# Designing a minibinder against endoribonuclease YbeY

A phenylalanine juts from a strand of our target, endoribonuclease YbeY from Kordiimonadales, offering its ring as a platform for a binder. The same site includes small hydrophobic side chains, a cluster of acidic residues and several loops.

Target sequence: MSEAASLHPSKFSLISVPDALDLEIEFSGPEGVGCLQATQQEIIEASVVSALGAGISGPLPPAEIFVQLVDDDKSHGLNQEYRGKEKPTNVLSFPGVEPDDLPDMLKQAAQGGPPVLLGDLVIASSVVAAEAEEQNKSFGDHLAHLTVHGVLHLLGYDHMEEDAANEMEELERSILSTLGISDPYEAES

Starting binder: SIYEFLARMPYMSAEMYALFSILMKIHRELRRMRRHGDYDEELFRELEELFDKYLKRAEELYEKERQ

In silico complex, binder last:
Amino acid sequence: MSEAASLHPSKFSLISVPDALDLEIEFSGPEGVGCLQATQQEIIEASVVSALGAGISGPLPPAEIFVQLVDDDKSHGLNQEYRGKEKPTNVLSFPGVEPDDLPDMLKQAAQGGPPVLLGDLVIASSVVAAEAEEQNKSFGDHLAHLTVHGVLHLLGYDHMEEDAANEMEELERSILSTLGISDPYEAES
Amino acid sequence: SIYEFLARMPYMSAEMYALFSILMKIHRELRRMRRHGDYDEELFRELEELFDKYLKRAEELYEKERQ
């Protein structure tokens, strides 16, 4: 039977989820909760872990994060005109802790307090696939980029102003480099 | 469902974000309770009702913002 995925370890499978992190990943298709593919799980795990390692100083204290990968082909048809005016977000981040409170919450968790609820990410897999194809990227590399982007938003990074955007993009490039992914912003110039 | 609704929104207002932050937290609690199987049935129903109320409010806000 098909064990082929385990015969060729991906660059993402080299990164394991630390015991302190409660990372839950769920796939939702048109009929509800579906089966997450092993490669998608590995990509999201590696991306979350790498982004947290870069975005949080020191060892990660007990923390929780939930990632939802959503597939709904109807979204492409219904929202295409609206997206053509702006760069729509294909990752939604719902912080569990206000960014200004995050350092204190991390400190409390490190000292035996409750785990930090970092928040939730929702990623539209159909949009990831369409953007990856448009940009001549693999699905996996683009999914990793969007996951890293979403985690940095949970940590309070933003890109609304030039200096903040530069800092966030530079951090994203560094994180993606550790995952073996080329610079996502290179082709824009 | 909530995931179909989310997939239709390429942009989300601040008010919508606040509603969805609540929805995602409730949804996570409901999912944990269901998977563990040993949960307070009354609390579970109360959370389901609260989830449905916030979801309906989010749907109404979405329609209003699209006018």
């Amino acid at each position: 039977m098909s064990e082929a995925a385990s015969l060729h370890p991906s660059k993402f499978s080299l990164i394991s989820v630390p015991d302190a992190l409660d990372l839950e990943i769920e796939f939702s298709g048109p009929e509800g909760v579906g089966c997450l593919q092993a490669t998608q799980q590995e990509i999201i795990e590696a991306s979350v872990v790498s982004a947290l390692g870069a975005g949080i100083s020191g060892p990660l204290p007990p923390a929780e994060i939930f990632v939802q990968l959503v597939d709904d082909d109807k979204s492409h048809g219904l929202n295409q005109e609206y997206r053509g005016k702006e760069k729509p977000t294909n990752v939604l981040s719902f912080p569990g802790v206000e960014p200004d409170d995050l350092p204190d919450m991390l400190k409390q968790a490190a000292q035996g307090g409750p785990p930090v609820l970092l928040g939730d990410l929702v990623i539209a897999s159909s949009v990831v696939a369409a953007e990856a194809e448009e940009q001549n990227k693999s699905f996996g590399d683009h999914l990793a980029h969007l996951t890293v982007h979403g985690v940095l938003h949970l940590l309070g990074y933003d890109h609304m102003e030039e200096d903040a955007a530069n800092e966030m993009e530079e951090l994203e490039r560094s994180i993606l480099s550790t995952l073996g992914i080329s610079d996502p912003y290179e082709a824009e110039s | 469902s909530i995931y179909e609704f989310l997939a239709r929104m390429p942009y989300m207002s601040a008010e919508m974000y606040a509603l969805f932050s609540i929805l995602m937290k409730i949804h996570r609690e409901l999912r944990r309770m269901r998977r563990h199987g040993d949960y307070d049935e009354e609390l579970f129903r109360e959370l389901e009702e609260l989830f449905d109320k916030y979801l309906k409010r989010a749907e109404e806000l979405y329609e209003k913002e699209r006018q």

That phenylalanine is target Phe94. The 67-residue binder lays helix 2 across it and toward the acidic cluster, while helix 1 rests near target Val70 and Val122. All structures and outcomes here come from computational prediction and assessment of the interface, not from measurement. Each mutant carries substitutions in the parent, the best binder so far.

## 1. R31N and R32Y

On binder helix 2, Arg31 lies against target Phe66, and Arg32 forms a salt bridge with target Glu64. If we introduce R31N and R32Y, what we see is looser predicted binding, so the parent stays. The mutant cannot be placed reliably, but losing positive charge beside an acidic surface is a plausible cause.

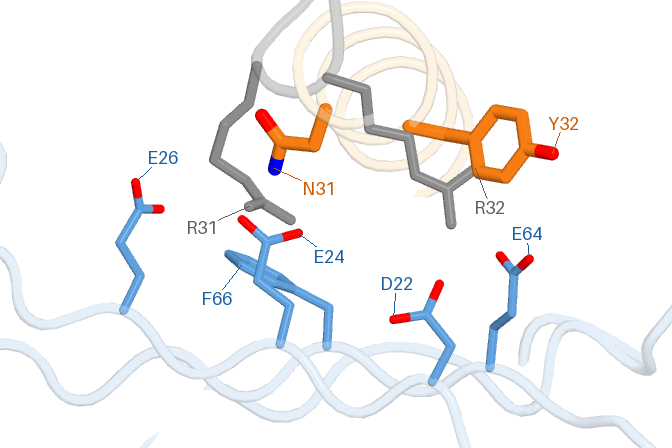
R31N and R32Y near target Glu24, Glu64 and Phe66, with old side chains gray, new ones orange and target residues blue. These views use one predicted model apiece and draw its polar contacts as dashes; the discussion ignores those that don't recur across predictions.

## 2. Y11F and S21A

Tyr11 in the binder's loop contacts target Tyr82, while Ser21 on helix 2 grazes target Phe94. Y11F with S21A likely leaves predicted complex formation about the same, and we keep the parent. The new contacts are uncertain, though the result suggests that neither hydroxyl contributes much.

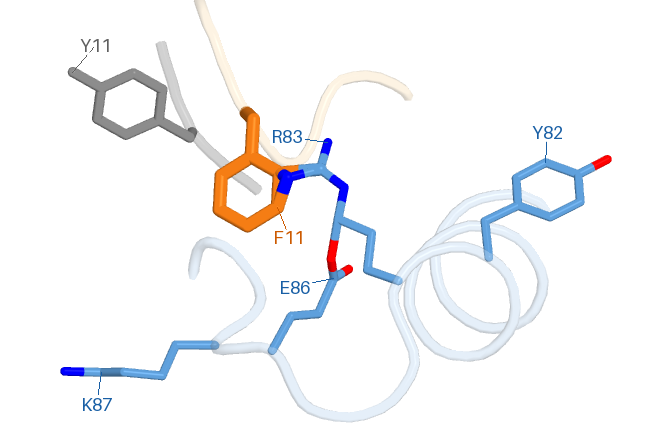
Y11F beside target Tyr82, Arg83, Glu86 and Lys87.

## 3. P10W, S21R and R28H

Binder Pro10, in the loop, touches target Asn79 and Tyr82 and shares a backbone hydrogen bond with target Thr89. Binder Ser21 skims target Phe94, and binder Arg28 meets target Leu117 and pairs with target Asp120. Mutant versus parent: roughly equivalent in the prediction, so nothing is adopted. No dependable structure emerges, but the arginine gained at 21 might offset the one lost at 28.

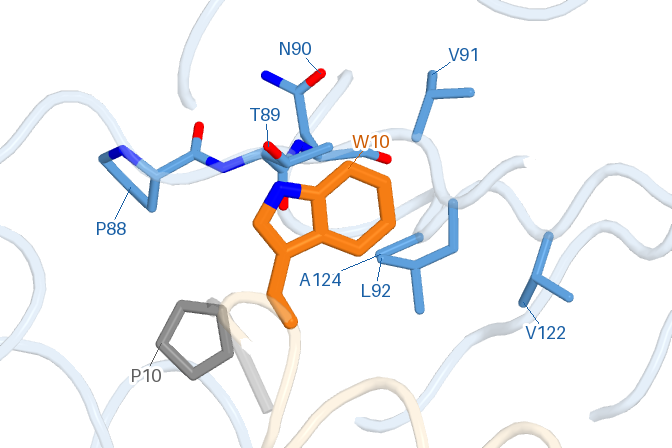
P10W overlaid on the parent's pose, near target Pro88, Thr89 and Leu92.

## 4. F20Y and R28I

On helix 2, binder Phe20 rests on target Phe94, and binder Arg28 bridges to target Asp120. It seems that the F20Y, R28I mutant binds less strongly than the parent in the model, and we set it aside. Its geometry is unresolved. Isoleucine cannot form a salt bridge, and tyrosine adds a hydroxyl to a nonpolar contact, so either could be responsible.

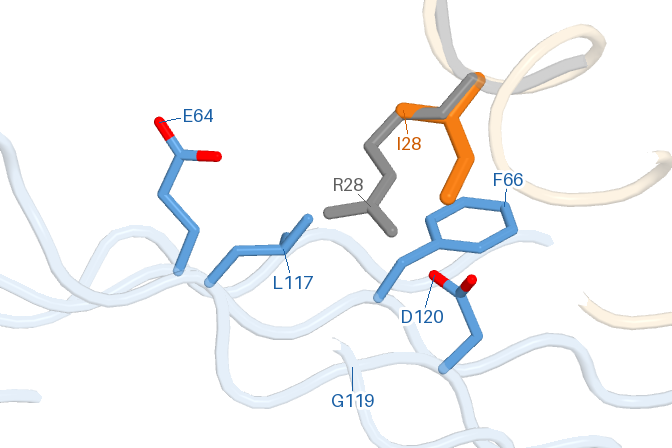
R28I overlaid on the parent's pose, near target Leu117 and Asp120.

## 5. M9F and R28K

Met9 on binder helix 1 brushes target Asn79, while binder Arg28 contacts target Leu117 and Asp120. Predicted affinity following M9F and R28K turns out lower, and the parent stands. Without a trustworthy pose, we cannot tell whether lysine, despite its charge, replaces arginine poorly or the new ring is awkward to accommodate.

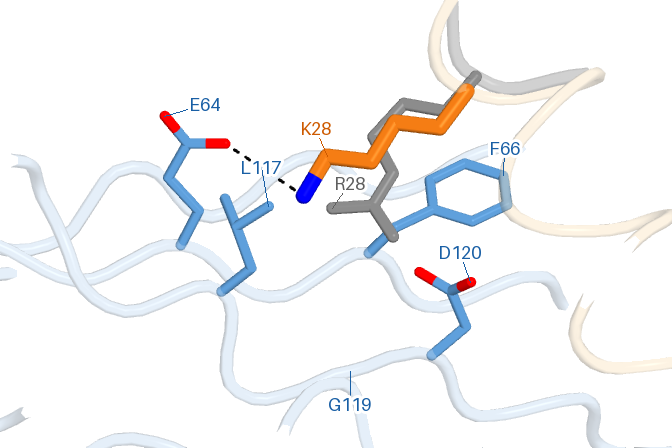
R28K beside target Phe66, Leu117 and Asp120.

## 6. P10G and F20L

Binder Pro10 sits against target Asn79, Tyr82 and Thr89, and binder Phe20 against target Phe94. If we introduce P10G and F20L, computed binding holds about steady, and the parent is retained. The mutant's placement is unclear, but apparently neither proline's rigidity nor an aromatic ring at 20 is essential.

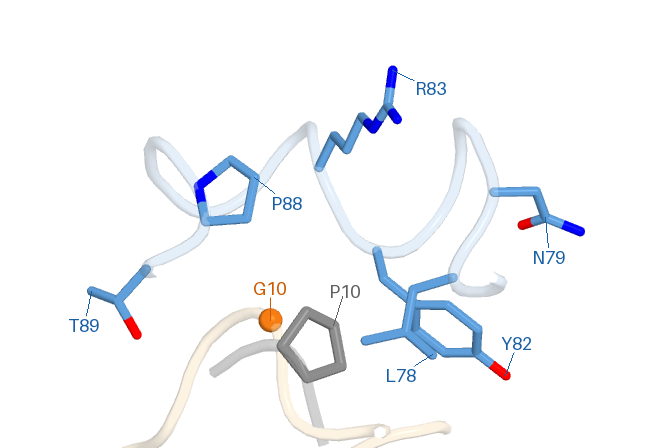
P10G near target Asn79, Tyr82 and Thr89.

## 7. Y3F, F20L and E48Q

Tyr3 on binder helix 1 touches target Ser28, Gln68 and Val70. Binder Phe20 meets target Phe94, and Glu48 on helix 3 has no lasting target contact. Together, these substitutions are predicted to favor complex formation, and the mutant becomes the parent.

Binder Phe3 contacts target Gln68, Val70 and Val122, and binder Leu20 still covers target Phe94. Binder Met12, His27 and Arg31 gain contacts with target Leu92, Phe66 and Glu24, respectively. Shedding the hydroxyl may let the ring at 3 settle against the valines, although no substitution is tested alone.

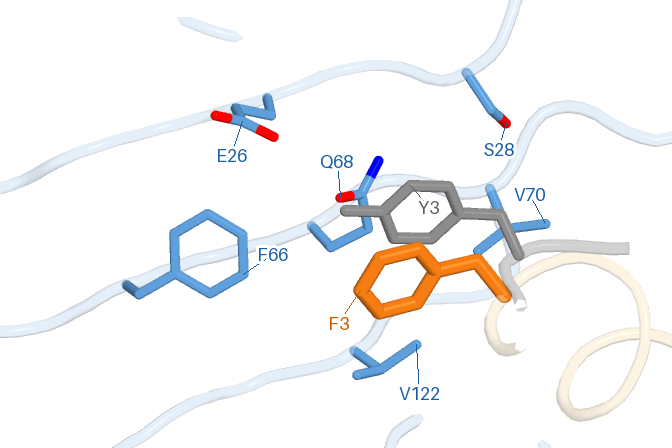
Y3F among target Gln68, Val70 and Val122.

## 8. Y17F and R35A

On helix 2, binder Tyr17 lies on target Phe94 and hydrogen bonds to the backbone of target Ser93. Binder Arg35 forms salt bridges with target Asp22 and Glu24. Y17F with R35A versus the parent: predicted to be weaker, so neither is kept. The new arrangement is uncertain, but each substitution removes a group that made a polar interaction, which probably explains the loss.

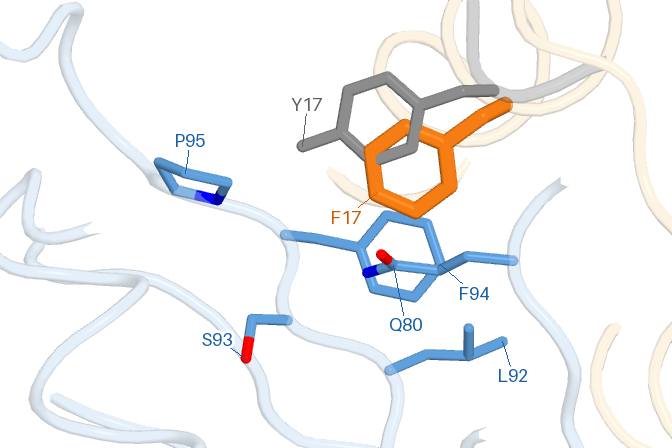
Y17F beside target Ser93 and Phe94.

## 9. Y11K, R28D and R31Q

Binder Tyr11 now just grazes target Thr89. Binder Arg28 pairs with target Asp120, while binder Arg31 leans on target Phe66 and bridges target Glu24 and Asp120. It seems from the prediction that this mutant binds far less strongly than the parent, which stays. No reliable pose results. Lost salt bridges and repulsion between the new aspartate and target Asp120 are likely contributors.

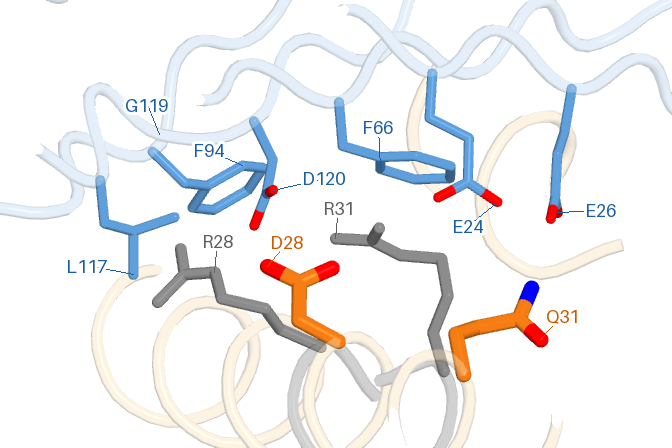
R28D and R31Q overlaid on the parent's pose, near target Glu24, Phe66 and Asp120.

## 10. F3L, Y17E and R32Q

Binder Phe3 covers target Gln68, Val70 and Val122, binder Tyr17 engages target Ser93 and Phe94, and binder Arg32 pairs with target Glu64. Computed affinity following these substitutions turns out much lower, and we discard them. We cannot assign new contacts, but losing aromatic surface while making the binder more negative should suit this site poorly.

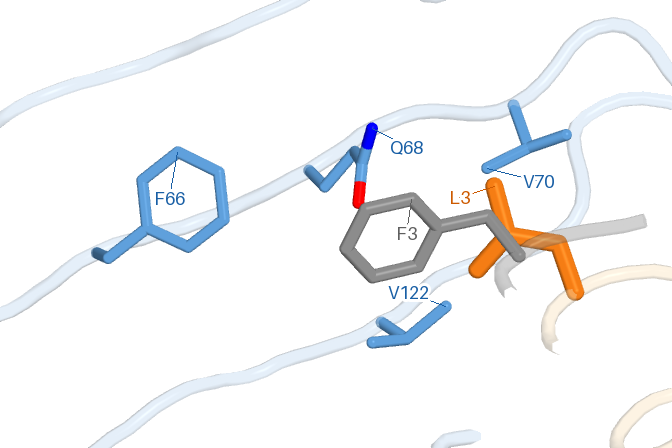
F3L near target Gln68, Val70 and Val122.

## 11. L20W and R28L

Binder Leu20 touches target Phe94, and binder Arg28 reaches target Leu117 and Asp120. If we introduce L20W and R28L, what we see is far looser modelled binding, so the parent remains. The complex is poorly defined. Tryptophan may crowd the interface, and leucine offers the target's aspartate no countercharge.

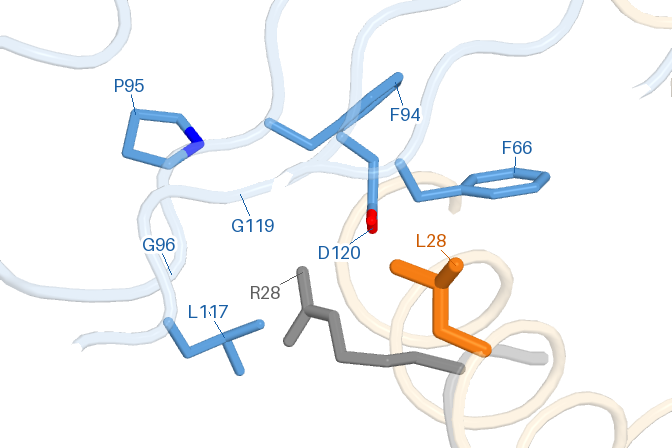
R28L overlaid on the parent's pose, near target Phe94, Leu117 and Asp120.

## 12. A7M and P10R

Ala7 on binder helix 1 touches target Val70, and the backbone of binder Pro10 hydrogen bonds to target Thr89. A7M with P10R likely favors complex formation, according to the model, and gives us a new parent.

Binder Met7 extends across target Val70, Leu92, Val122 and Ala124. Binder Arg10 lies along target Tyr82 and forms a salt bridge with target Glu81. Fuller hydrophobic packing, the added charge pair or both could account for the gain.

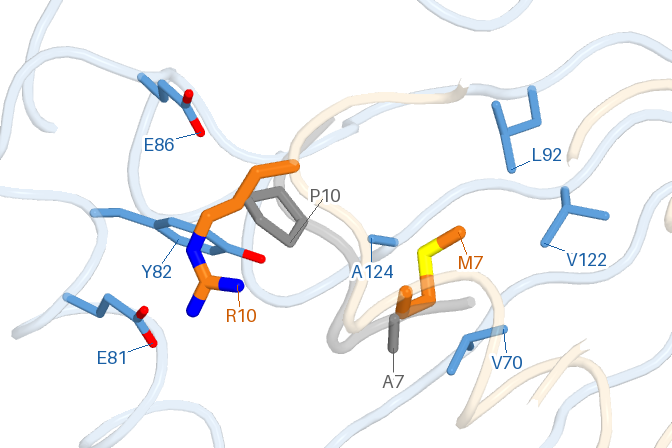
A7M and P10R with target Val70, Glu81, Tyr82, Leu92 and Val122.

## 13. F3Y, Y17F and R31M

Binder Phe3 sits on target Gln68, Val70 and Val122, and binder Tyr17 meets target Ser93 and Phe94. Binder Arg31 engages target Glu24, Phe66 and Asp120. Mutant versus parent: much weaker by prediction, so we keep the parent. No firm structure is available, but a hydroxyl near the valines, a missing hydrogen bond and broken salt bridges could all contribute.

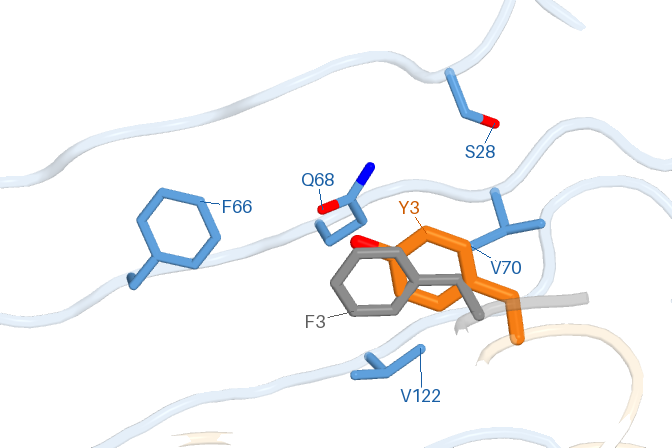
F3Y beside target Ser28, Gln68, Val70 and Val122.

## 14. L6I, M7A and H36Y

On helix 1, binder Leu6 contacts target Leu92, Phe94 and Val122, and binder Met7 spans target Val70, Leu92, Val122 and Ala124. His36 on binder helix 2 has no consistent target partner. It seems that this mutant binds more strongly than the parent in the model, and all three substitutions carry forward.

Binder Ile6 keeps the contact with target Val122, and binder Ala7 touches target Val70 while its backbone hydrogen bonds to target Ser75. Binder Tyr36 only brushes target Asp22, and binder Arg10 stops packing against target Glu81. These contacts do not readily explain the gain, but methionine at 7 is evidently dispensable.

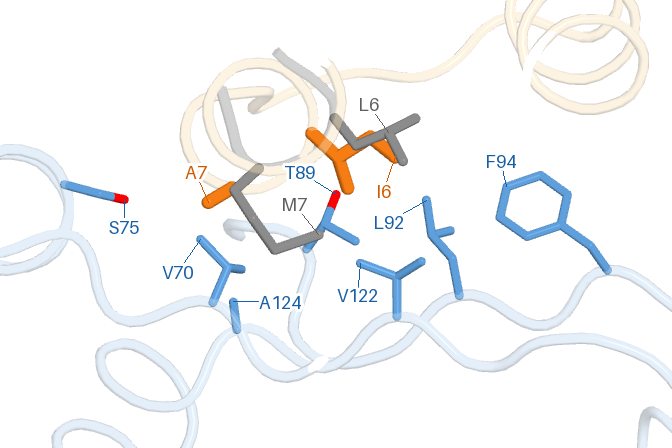
M7A and L6I near target Val70, Ser75, Leu92 and Val122.

## 15. E4Y and M12V

Glu4 on binder helix 1 lightly touches target Val70 and Asp72, and Met12 in the binder's loop rests on target Leu92. Predicted affinity following E4Y and M12V turns out higher, making this mutant the parent.

Binder Tyr4 lies against target Ser28, Val70 and Asp72 and hydrogen bonds to the backbone of target Gly29. Binder Val12 contacts target Leu92 and Lys87, bonding backbone to backbone with the latter. Binder Arg8 and Tyr11 gain contacts with target Asp72 and Pro88, respectively. Replacing an acid near target Asp72 with a ring may help, as may a more closely seated loop.

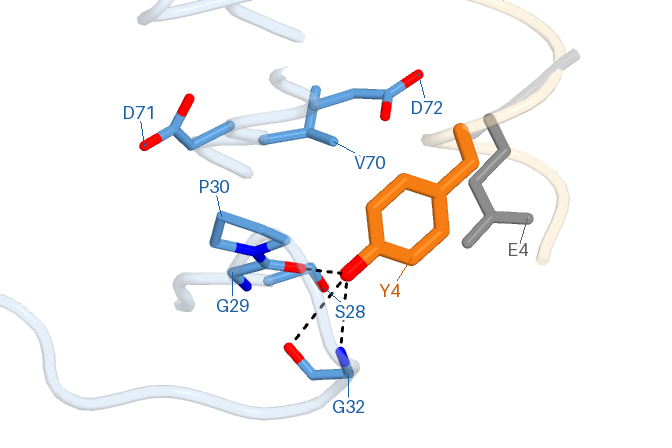
E4Y among target Ser28, Gly29, Val70 and Asp72.

## 16. R28N and R31E

Binder Arg28 and Arg31 both pair with target Asp120, and Arg31 also engages target Glu24 and Phe66. If we introduce R28N and R31E, predicted binding becomes far looser, and the parent stays. The mutant's position is uncertain, but it probably trades attraction to the acidic cluster for repulsion.

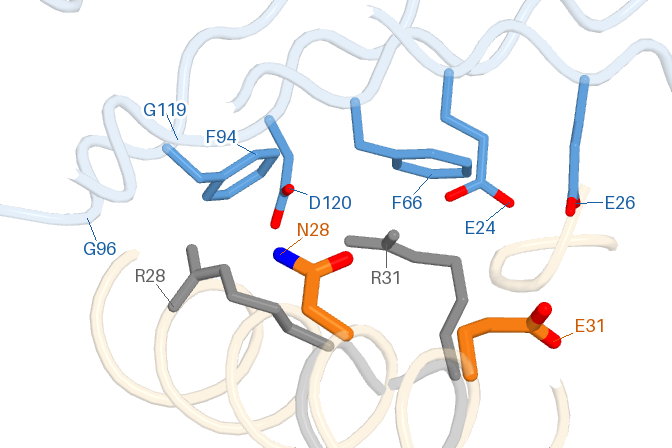
R28N and R31E overlaid on the parent's pose, near target Glu24, Phe66 and Asp120.

## What this target wants

The best design is mutant 15, predicted to bind far better than the start. It carries Y3F, E4Y, L6I, P10R, M12V, F20L, H36Y and E48Q, and its interface is modelled with confidence.

Final binder: SIFYFIARMRYVSAEMYALLSILMKIHRELRRMRRYGDYDEELFRELQELFDKYLKRAEELYEKERQ

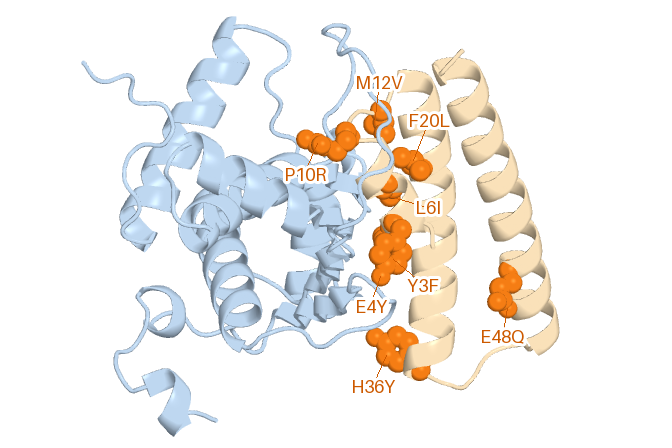
The final complex, with the target pale blue, the binder pale orange and side chains that differ from the start as orange spheres.

Because substitutions come in groups, preferences at single positions are inferences. On binder helix 2, the predictions favor arginines at 28, 31, 32 and 35, facing target Asp22, Glu24, Glu64 and Asp120. Around target Phe94, they favor a moderately sized hydrophobic residue such as binder Leu20, alongside the unvaried Met24, and binder Tyr17, which also bonds to the target backbone.

On helix 1, the favored design covers target Val70 and Val122 with binder Phe3, Tyr4, Ile6 and Ala7. Its loop attaches through backbone hydrogen bonds at 10 and 12, with varied side chains tolerated at 10 and a compact valine fitting at 12.

The predictions caution against replacing binder Tyr17 or enlarging residue 20. Above all, they disfavor stripping positive charge from helix 2 or placing acids at binder positions 28 and 31.